Fitting a minibinder to a Dictyoglomus biotin attachment protein

How does a protein grip a surface that is both charged and greasy? At this site on the biotin attachment protein from Dictyoglomus, glutamates lie among hydrophobic side chains and exposed backbone, and any polar group a binder covers needs compensation for the water it loses.

The target sequence: MVKNIVMPKVSDVMENGTVTTWLKKEGEKIQKGEPLLEIEVEKAIMEIESEYDGYLRKILVKEGETVPVGTVLAYVTDTLDEEIPE

The starting design, a 93-residue helical minibinder: SSEDRELLEIIYIHIINIEKRIREFMANGGKSDNPYETLARFNRRLVRLYRLLRELYDEVEDSELKEEVEERIVQVEELFRLLRELQRIVDNQ

Folding the sequences together gives this model.
Amino acid sequence: MVKNIVMPKVSDVMENGTVTTWLKKEGEKIQKGEPLLEIEVEKAIMEIESEYDGYLRKILVKEGETVPVGTVLAYVTDTLDEEIPE
Amino acid sequence: SSEDRELLEIIYIHIINIEKRIREFMANGGKSDNPYETLARFNRRLVRLYRLLRELYDEVEDSELKEEVEERIVQVEELFRLLRELQRIVDNQ
Repeated sequence: MVKNIVMPKVSDVMENGTVTTWLKKEGEKIQKGEPLLEIEVEKAIMEIESEYDGYLRKILVKEGETVPVGTVLAYVTDTLDEEIPE
Repeated sequence: SSEDRELLEIIYIHIINIEKRIREFMANGGKSDNPYETLARFNRRLVRLYRLLRELYDEVEDSELKEEVEERIVQVEELFRLLRELQRIVDNQ
């Protein structure tokens, strides 16, 4: 099953965030609670944990890109051979 | 002002997040694929938070809010000390 990593709303006033660093690569196995990426919000950096166990299949938002809260940043699947959206 | 309070609340969320990450890394013995890079990222995050807090301190005129900013500065200074302890843990591997 394809699961979405989204740009989280970390405060009531947040409207967008910038992906600064992906801490995992496409194809890597990930565990729930593991740091997955860093985002910039209001000039400060925060680490975002994975909500899922699985494989990081595709990064949709690259380092340096600013996107609204709720934007899908990446796909996670239970196995490497599952289909993912394009 | 309400904008200053909103910014301080966001800064506080960042402080909570980085403290959690530092303490988790310490609890696992400072082990990662690249622990010195992890330490460098923590340091850069704290430096950014410190700069934001110092700028906010200079900007805020309300004495009560200014005291809250100072409390956050003290928190960040404590986290720098914690990071130095973590550095020693990583160094002794």

All structures and outcomes here are computed predictions, with nothing measured experimentally. Each variant is made from the running best and compared with it. Residues belong to the binder unless identified as the target's.

1. Which way does predicted affinity move with isoleucine 18 to alanine? Downward. Ile18, on helix 1, has no steady hold on the target, yet the variant cannot be placed reliably. The contacts don't explain why, and the starting design stays.

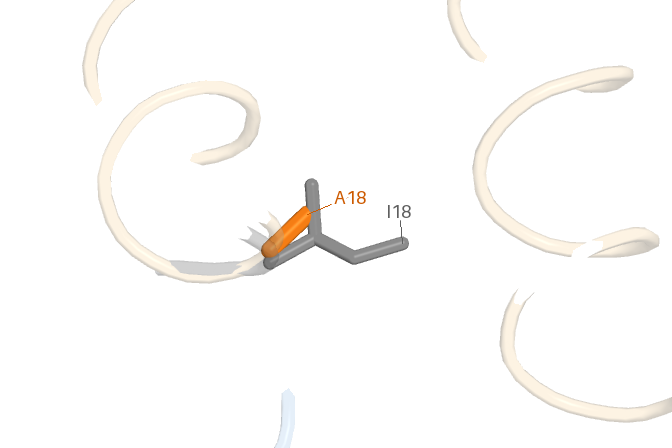
Isoleucine 18 to alanine on the earlier pose, with old side chains gray, new ones orange and target residues (none near enough here) blue. The close-ups each come from a single predicted structure, whose polar contacts are dashed; the text goes by what most predictions agree on, which may be fewer bonds.

2. Do histidine 14 to valine and phenylalanine 42 to tyrosine make a weaker or stronger partner? Stronger, the prediction says, and this becomes the running best. On helix 1, His14 hydrogen-bonds to the backbone of target Val41 and Ile45, whereas Val14 simply rests against target Ala44. Ile10, Ile13 and Arg21 gain packing against target Val41, Met46 and Pro35 respectively, though Arg21 loses a backbone hydrogen bond. Position 42, on helix 2, only grazes target Glu47 either way. The smaller valine may let helix 1 settle better, but neither mutation is tested alone.

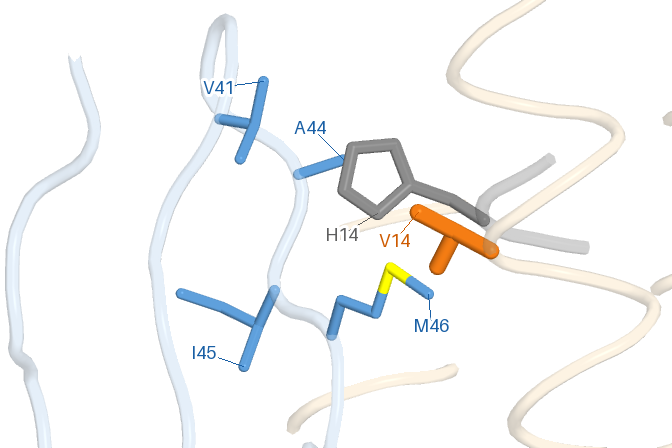
Histidine 14 to valine, with target Val41, Ala44, Ile45 and Met46.

3. Is binding lost with arginine 41 to methionine? Yes, predicted binding declines sharply. From helix 2, Arg41 lies against target Leu23 and forms salt bridges with target Glu38 and Glu47. Methionine offers a long chain without the charge, probably why no convincing complex emerges.

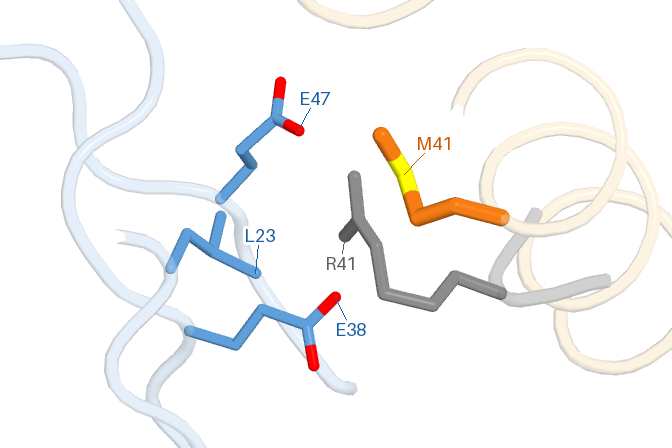
Arginine 41 to methionine, with target Leu23, Glu38 and Glu47.

4. Are arginine 21 to glutamine and arginine 45 to isoleucine a help, a hindrance or neither? A major hindrance to modelled binding. Arg21, on helix 1, pairs with target Glu47 and Glu49, while Arg45, on helix 2, hydrogen-bonds to the backbone of target Ile45. With both replaced, the binder's placement is uncertain, and the blame cannot be divided.

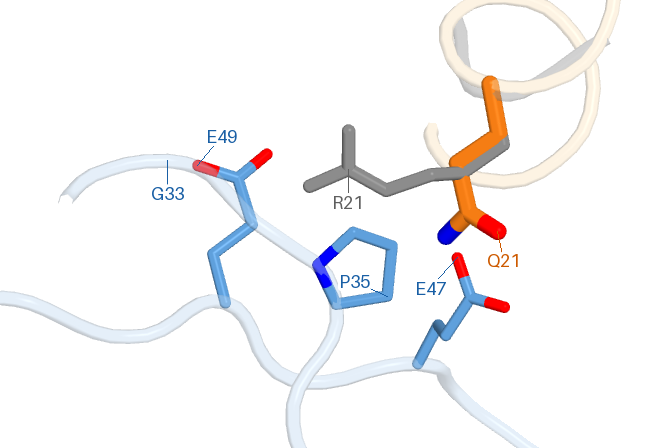
Arginine 21 to glutamine on the earlier pose, with target Pro35, Glu47 and Glu49.

5. Where does computed affinity go with arginine 45 to leucine and arginine 48 to leucine? Steeply downward. Both helix 2 arginines hydrogen-bond to target backbone, and Arg48 also pairs with target Glu40. Leucine side chains can do neither, which may be why the variant finds no clear seat.

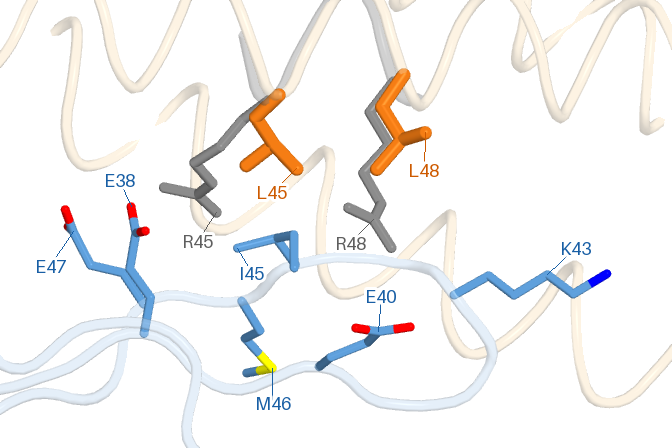
Arginines 45 and 48 to leucine on the earlier pose, with target Glu40, Lys43 and Ile45.

6. Is the variant with lysine 20 to tyrosine and arginine 48 to asparagine a weaker or stronger partner? Weaker, by prediction. Tyr20, on helix 1, gives up the salt bridge to target Glu49. Asn48 keeps the hydrogen bond to the backbone of target Lys43 but loses target Glu40 and Ile45, and Ile10 and Asn17 shed contacts too. Lost charge pairing is a plausible cause.

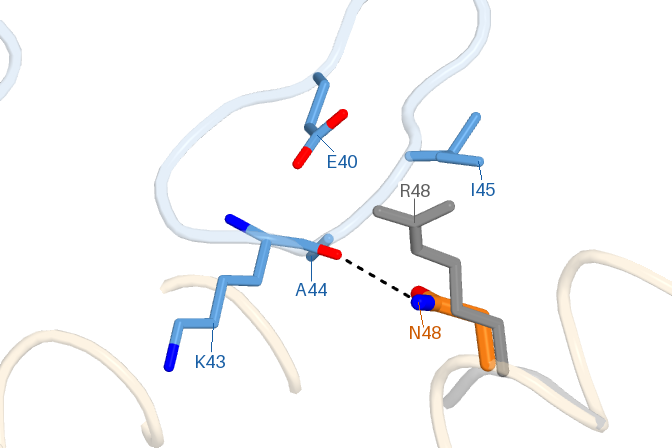
Arginine 48 to asparagine, with target Glu40, Lys43 and Ile45.

7. Is binding lost with leucine 52 to glutamine? Yes, modelled binding declines, and the docking becomes doubtful. Leu52, on helix 2, nestles against target Lys43 and Ala44, a patch that seems to suit a hydrocarbon better than a polar amide.

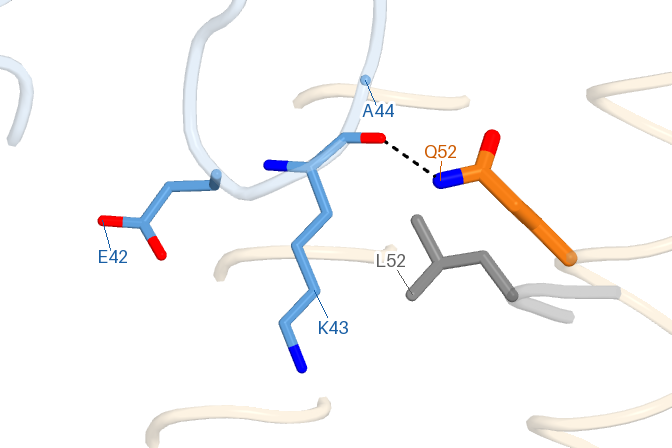
Leucine 52 to glutamine, with target Glu42, Lys43 and Ala44.

8. What is the verdict on glutamate 6 to tyrosine, arginine 21 to serine and arginine 48 to tyrosine? A hindrance to predicted binding. Glu6, on helix 1, touches target Val13, and both arginines pair with target glutamates. The variant has no trustworthy bound structure, and no single mutation can be blamed.

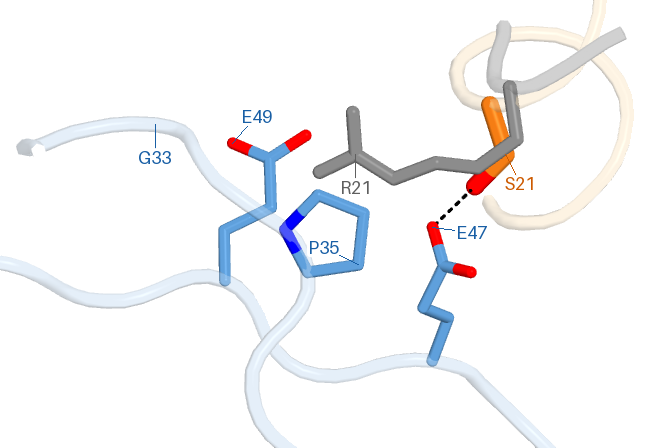
Arginine 21 to serine, with target Pro35, Glu47 and Glu49.

9. Which way does expected affinity move with glutamate 6 to arginine and tyrosine 42 to aspartate? Far downward, with no dependable placement. Tyr42 brushes target Glu47, so an aspartate there could be repelled, although disturbing Glu6's contact with target Val13 may also matter.

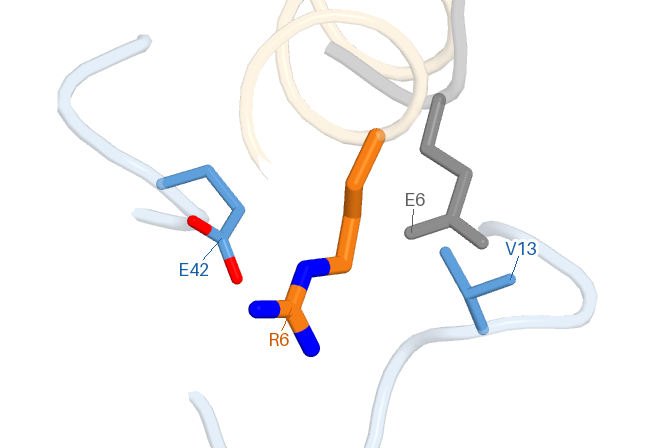
Glutamate 6 to arginine, with target Val13 and Glu42.

10. Do asparagine 17 to tryptophan and arginine 21 to asparagine make a weaker or stronger partner? Much weaker, as computed, and the complex is left undefined. Asn17, on helix 1, fits against target Met46 and hydrogen-bonds to the backbone of target Glu47. Tryptophan may be too bulky there, but Arg21's salt bridges are removed as well.

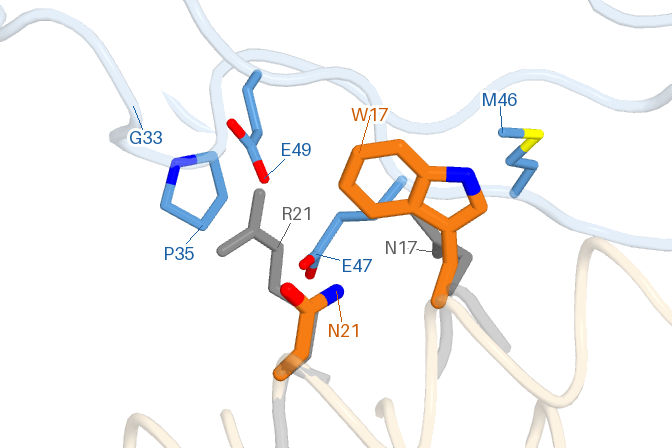
Asparagine 17 to tryptophan and arginine 21 to asparagine on the earlier pose, with target Met46, Glu47 and Glu49.

11. Is binding lost with arginine 21 to serine and arginine 45 to methionine? Yes, predicted binding falls a long way. Together these arginines hold the target strand from Ile45 to Glu49. Their replacements may hold it poorly, but there is no reliable structure to inspect.

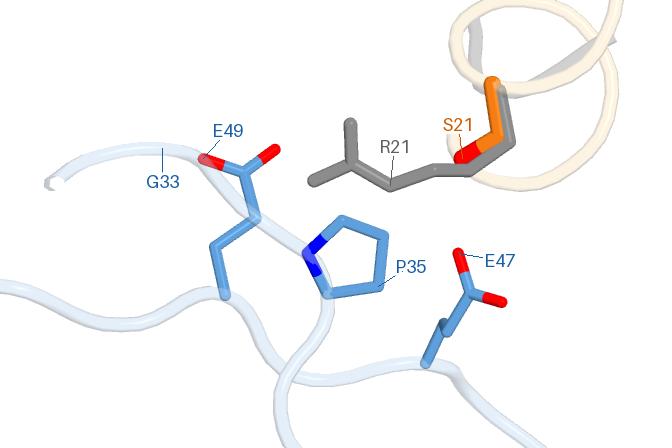
Arginine 21 to serine on the earlier pose, with target Pro35, Glu47 and Glu49.

12. Is arginine 21 to serine alone a help, a hindrance or neither? A help to modelled binding, and the new running best. Ser21 trades the salt bridges to target Glu47 and Glu49 for a hydrogen bond to that same Glu47, while Val14 gains contact with target Met46. A compact polar group apparently fits better. The setbacks in variants 8 and 11 thus seem to come from the accompanying mutations or the combinations.

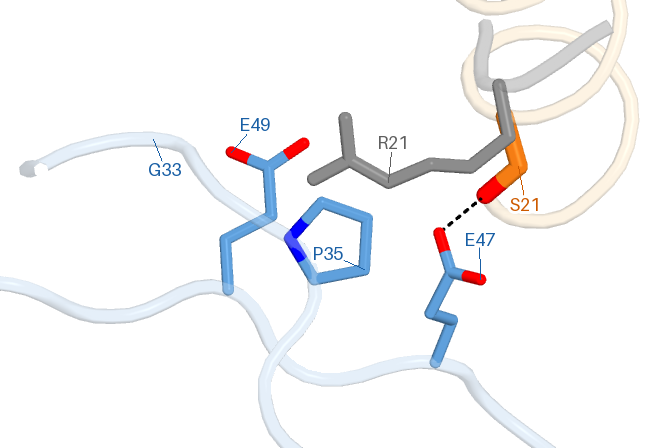
Arginine 21 to serine, with target Gly33, Pro35, Glu47 and Glu49.

13. Where does predicted affinity go with serine 21 to alanine, tyrosine 42 to leucine and arginine 45 to tyrosine? Sharply downward. The binder sits differently, and none of the new side chains keeps a steady contact. Losing the hydrogen bonds to target Glu47 and Ile45 together may unseat it.

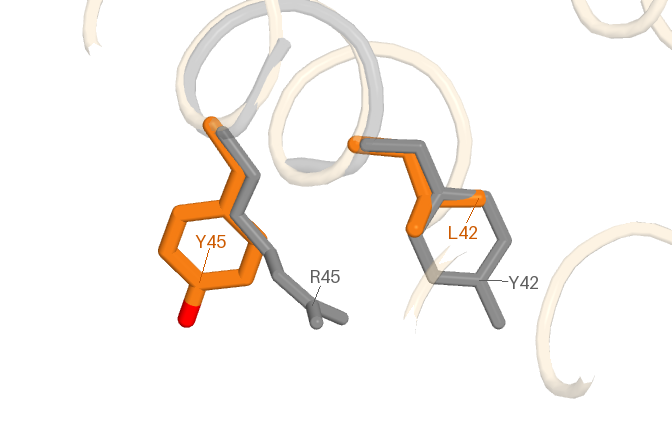
Arginine 45 to tyrosine and tyrosine 42 to leucine, with the old binder laid onto the new pose.

14. Do leucine 7 to tyrosine, isoleucine 10 to leucine and arginine 51 to glutamate make a weaker or stronger partner? Stronger, by prediction, and all three carry forward. On helix 1, Leu7 hardly reaches target Glu42, but Tyr7 leans on it and hydrogen-bonds to its backbone. Leu10 keeps the contacts with target Val41 and Glu42, and position 51, on helix 2, stays unengaged. Glu6 and Arg48 lose some packing. Tyrosine's reach is the likeliest explanation, though it is not isolated.

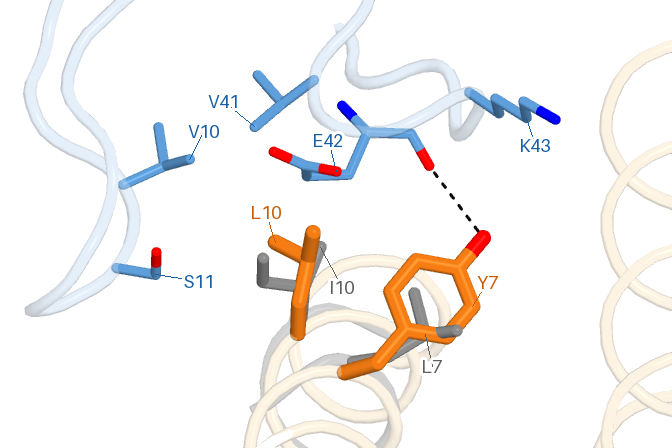
Leucine 7 to tyrosine and isoleucine 10 to leucine, with target Ser11, Val41 and Glu42.

15. Is binding lost with tyrosine 7 to lysine, asparagine 17 to histidine and leucine 52 to methionine? Yes, computed binding drops heavily, leaving no credible arrangement. Tyr7 and Asn17 both hydrogen-bond to target backbone, and Leu52 covers target Lys43 and Ala44, so any of the replacements could be responsible.

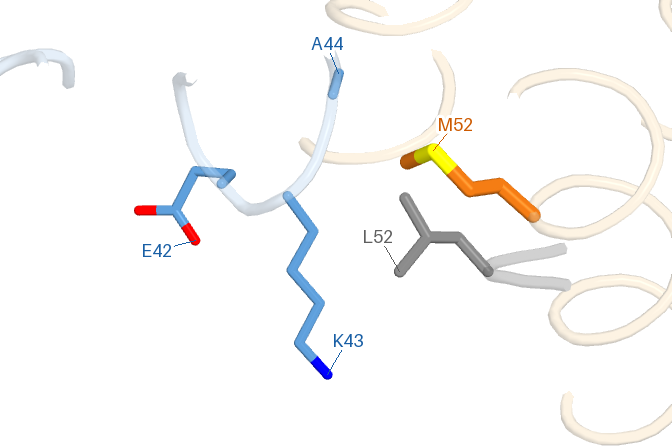
Leucine 52 to methionine, with target Glu42, Lys43 and Ala44.

16. What is the verdict on tyrosine 42 to methionine and arginine 48 to phenylalanine? A severe hindrance to predicted binding, with the docking unresolved. Phenylalanine cannot reproduce Arg48's hydrogen bond to the backbone of target Lys43. That may matter more than Tyr42's light touch on target Glu47, but the effects are not separated.

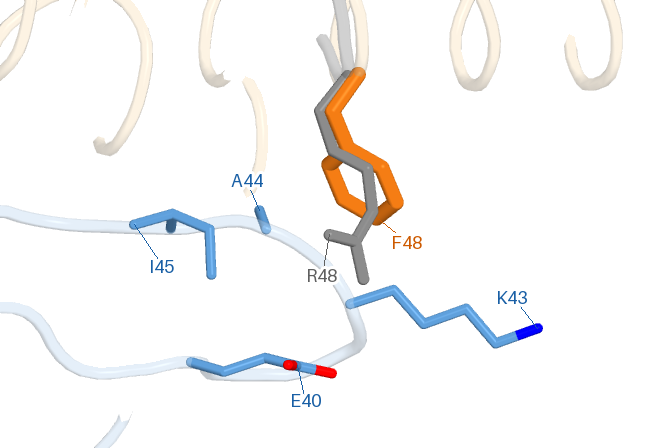
Arginine 48 to phenylalanine on the earlier pose, with target Glu40, Lys43 and Ile45.

17. Which way does modelled affinity move with glutamate 24 to lysine? Upward, giving a new running best. On helix 1, Glu24 holds a negative charge near target Glu49. Lys24 forms a salt bridge with it instead and hydrogen-bonds to the backbone of target Gly33. Turning repulsion into attraction probably explains the gain.

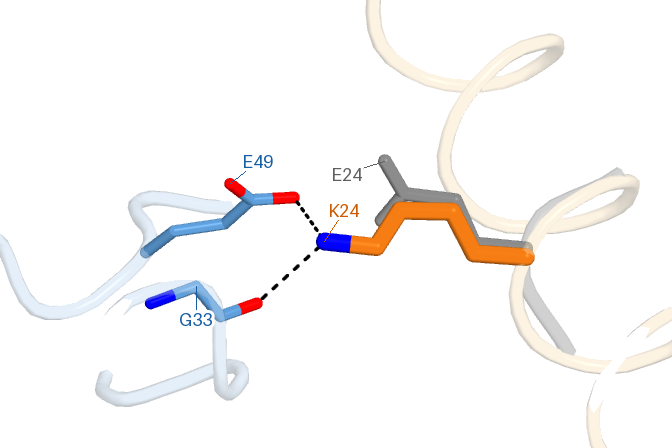
Glutamate 24 to lysine, with target Gly33 and Glu49.

18. Do isoleucine 18 to alanine and arginine 45 to isoleucine make a weaker or stronger partner? Stronger, the prediction says, and both are kept. Position 18 remains out of contact. The binder's new Ile45 still presses on target Ile45, without arginine's backbone hydrogen bond or its contact with target Met46. Tyr42 now hydrogen-bonds to target Glu47, and Leu10 and Ile13 meet target Ser11, while Leu10 leaves target Val41 and Arg48 loses its salt bridge to target Glu40. Both mutations appear in earlier losing variants, so their value seems to depend on the surrounding sequence.

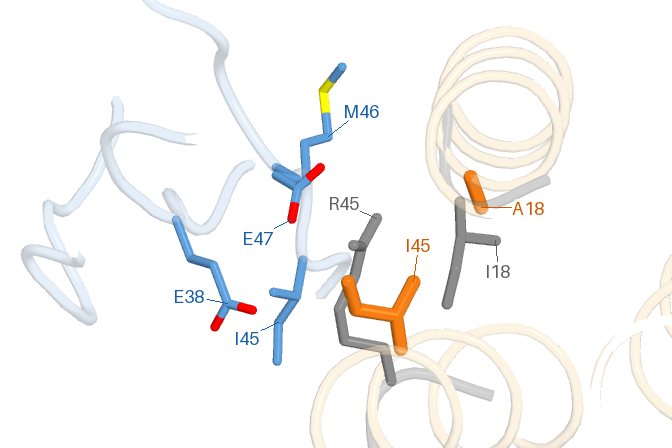
Arginine 45 to isoleucine and isoleucine 18 to alanine, with target Glu38, Ile45, Met46 and Glu47.

Variant 18 is the overall best, predicted to bind far better than the start through a confidently modelled interface. It carries the mutations of variants 2, 12, 14, 17 and 18.

Its sequence: SSEDREYLELIYIVIINAEKSIRKFMANGGKSDNPYETLARYNRILVRLYELLRELYDEVEDSELKEEVEERIVQVEELFRLLRELQRIVDNQ

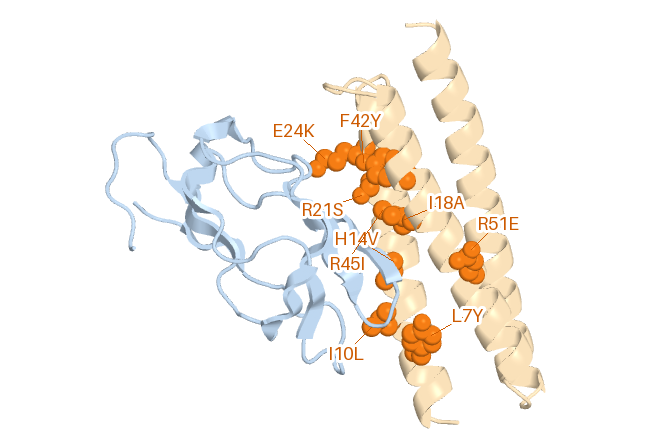
The final complex, target pale blue and binder pale orange, with side chains that differ from the start as orange spheres.

So what does this target want? The predictions favor positive charges placed to meet its glutamates: Arg41 against target Glu38 and Glu47, and Lys20 and Lys24 against target Glu49. They also favor hydrogen bonds to target backbone from Tyr7, Asn17 and Arg48, and hydroxyls offered to target Glu47 by Ser21 and Tyr42. Aliphatic side chains at binder positions 10, 14, 45 and 52 cover the target's stretch from Glu42 to Met46.

The predictions disfavor neutralizing Arg41, making position 52 polar, or leaving an acid at position 24. Every replacement of Asn17 or Arg48 also fares badly, though always alongside other mutations. Positive charge is not needed everywhere: serine outdoes arginine at position 21, and isoleucine can serve at position 45 in a suitable setting.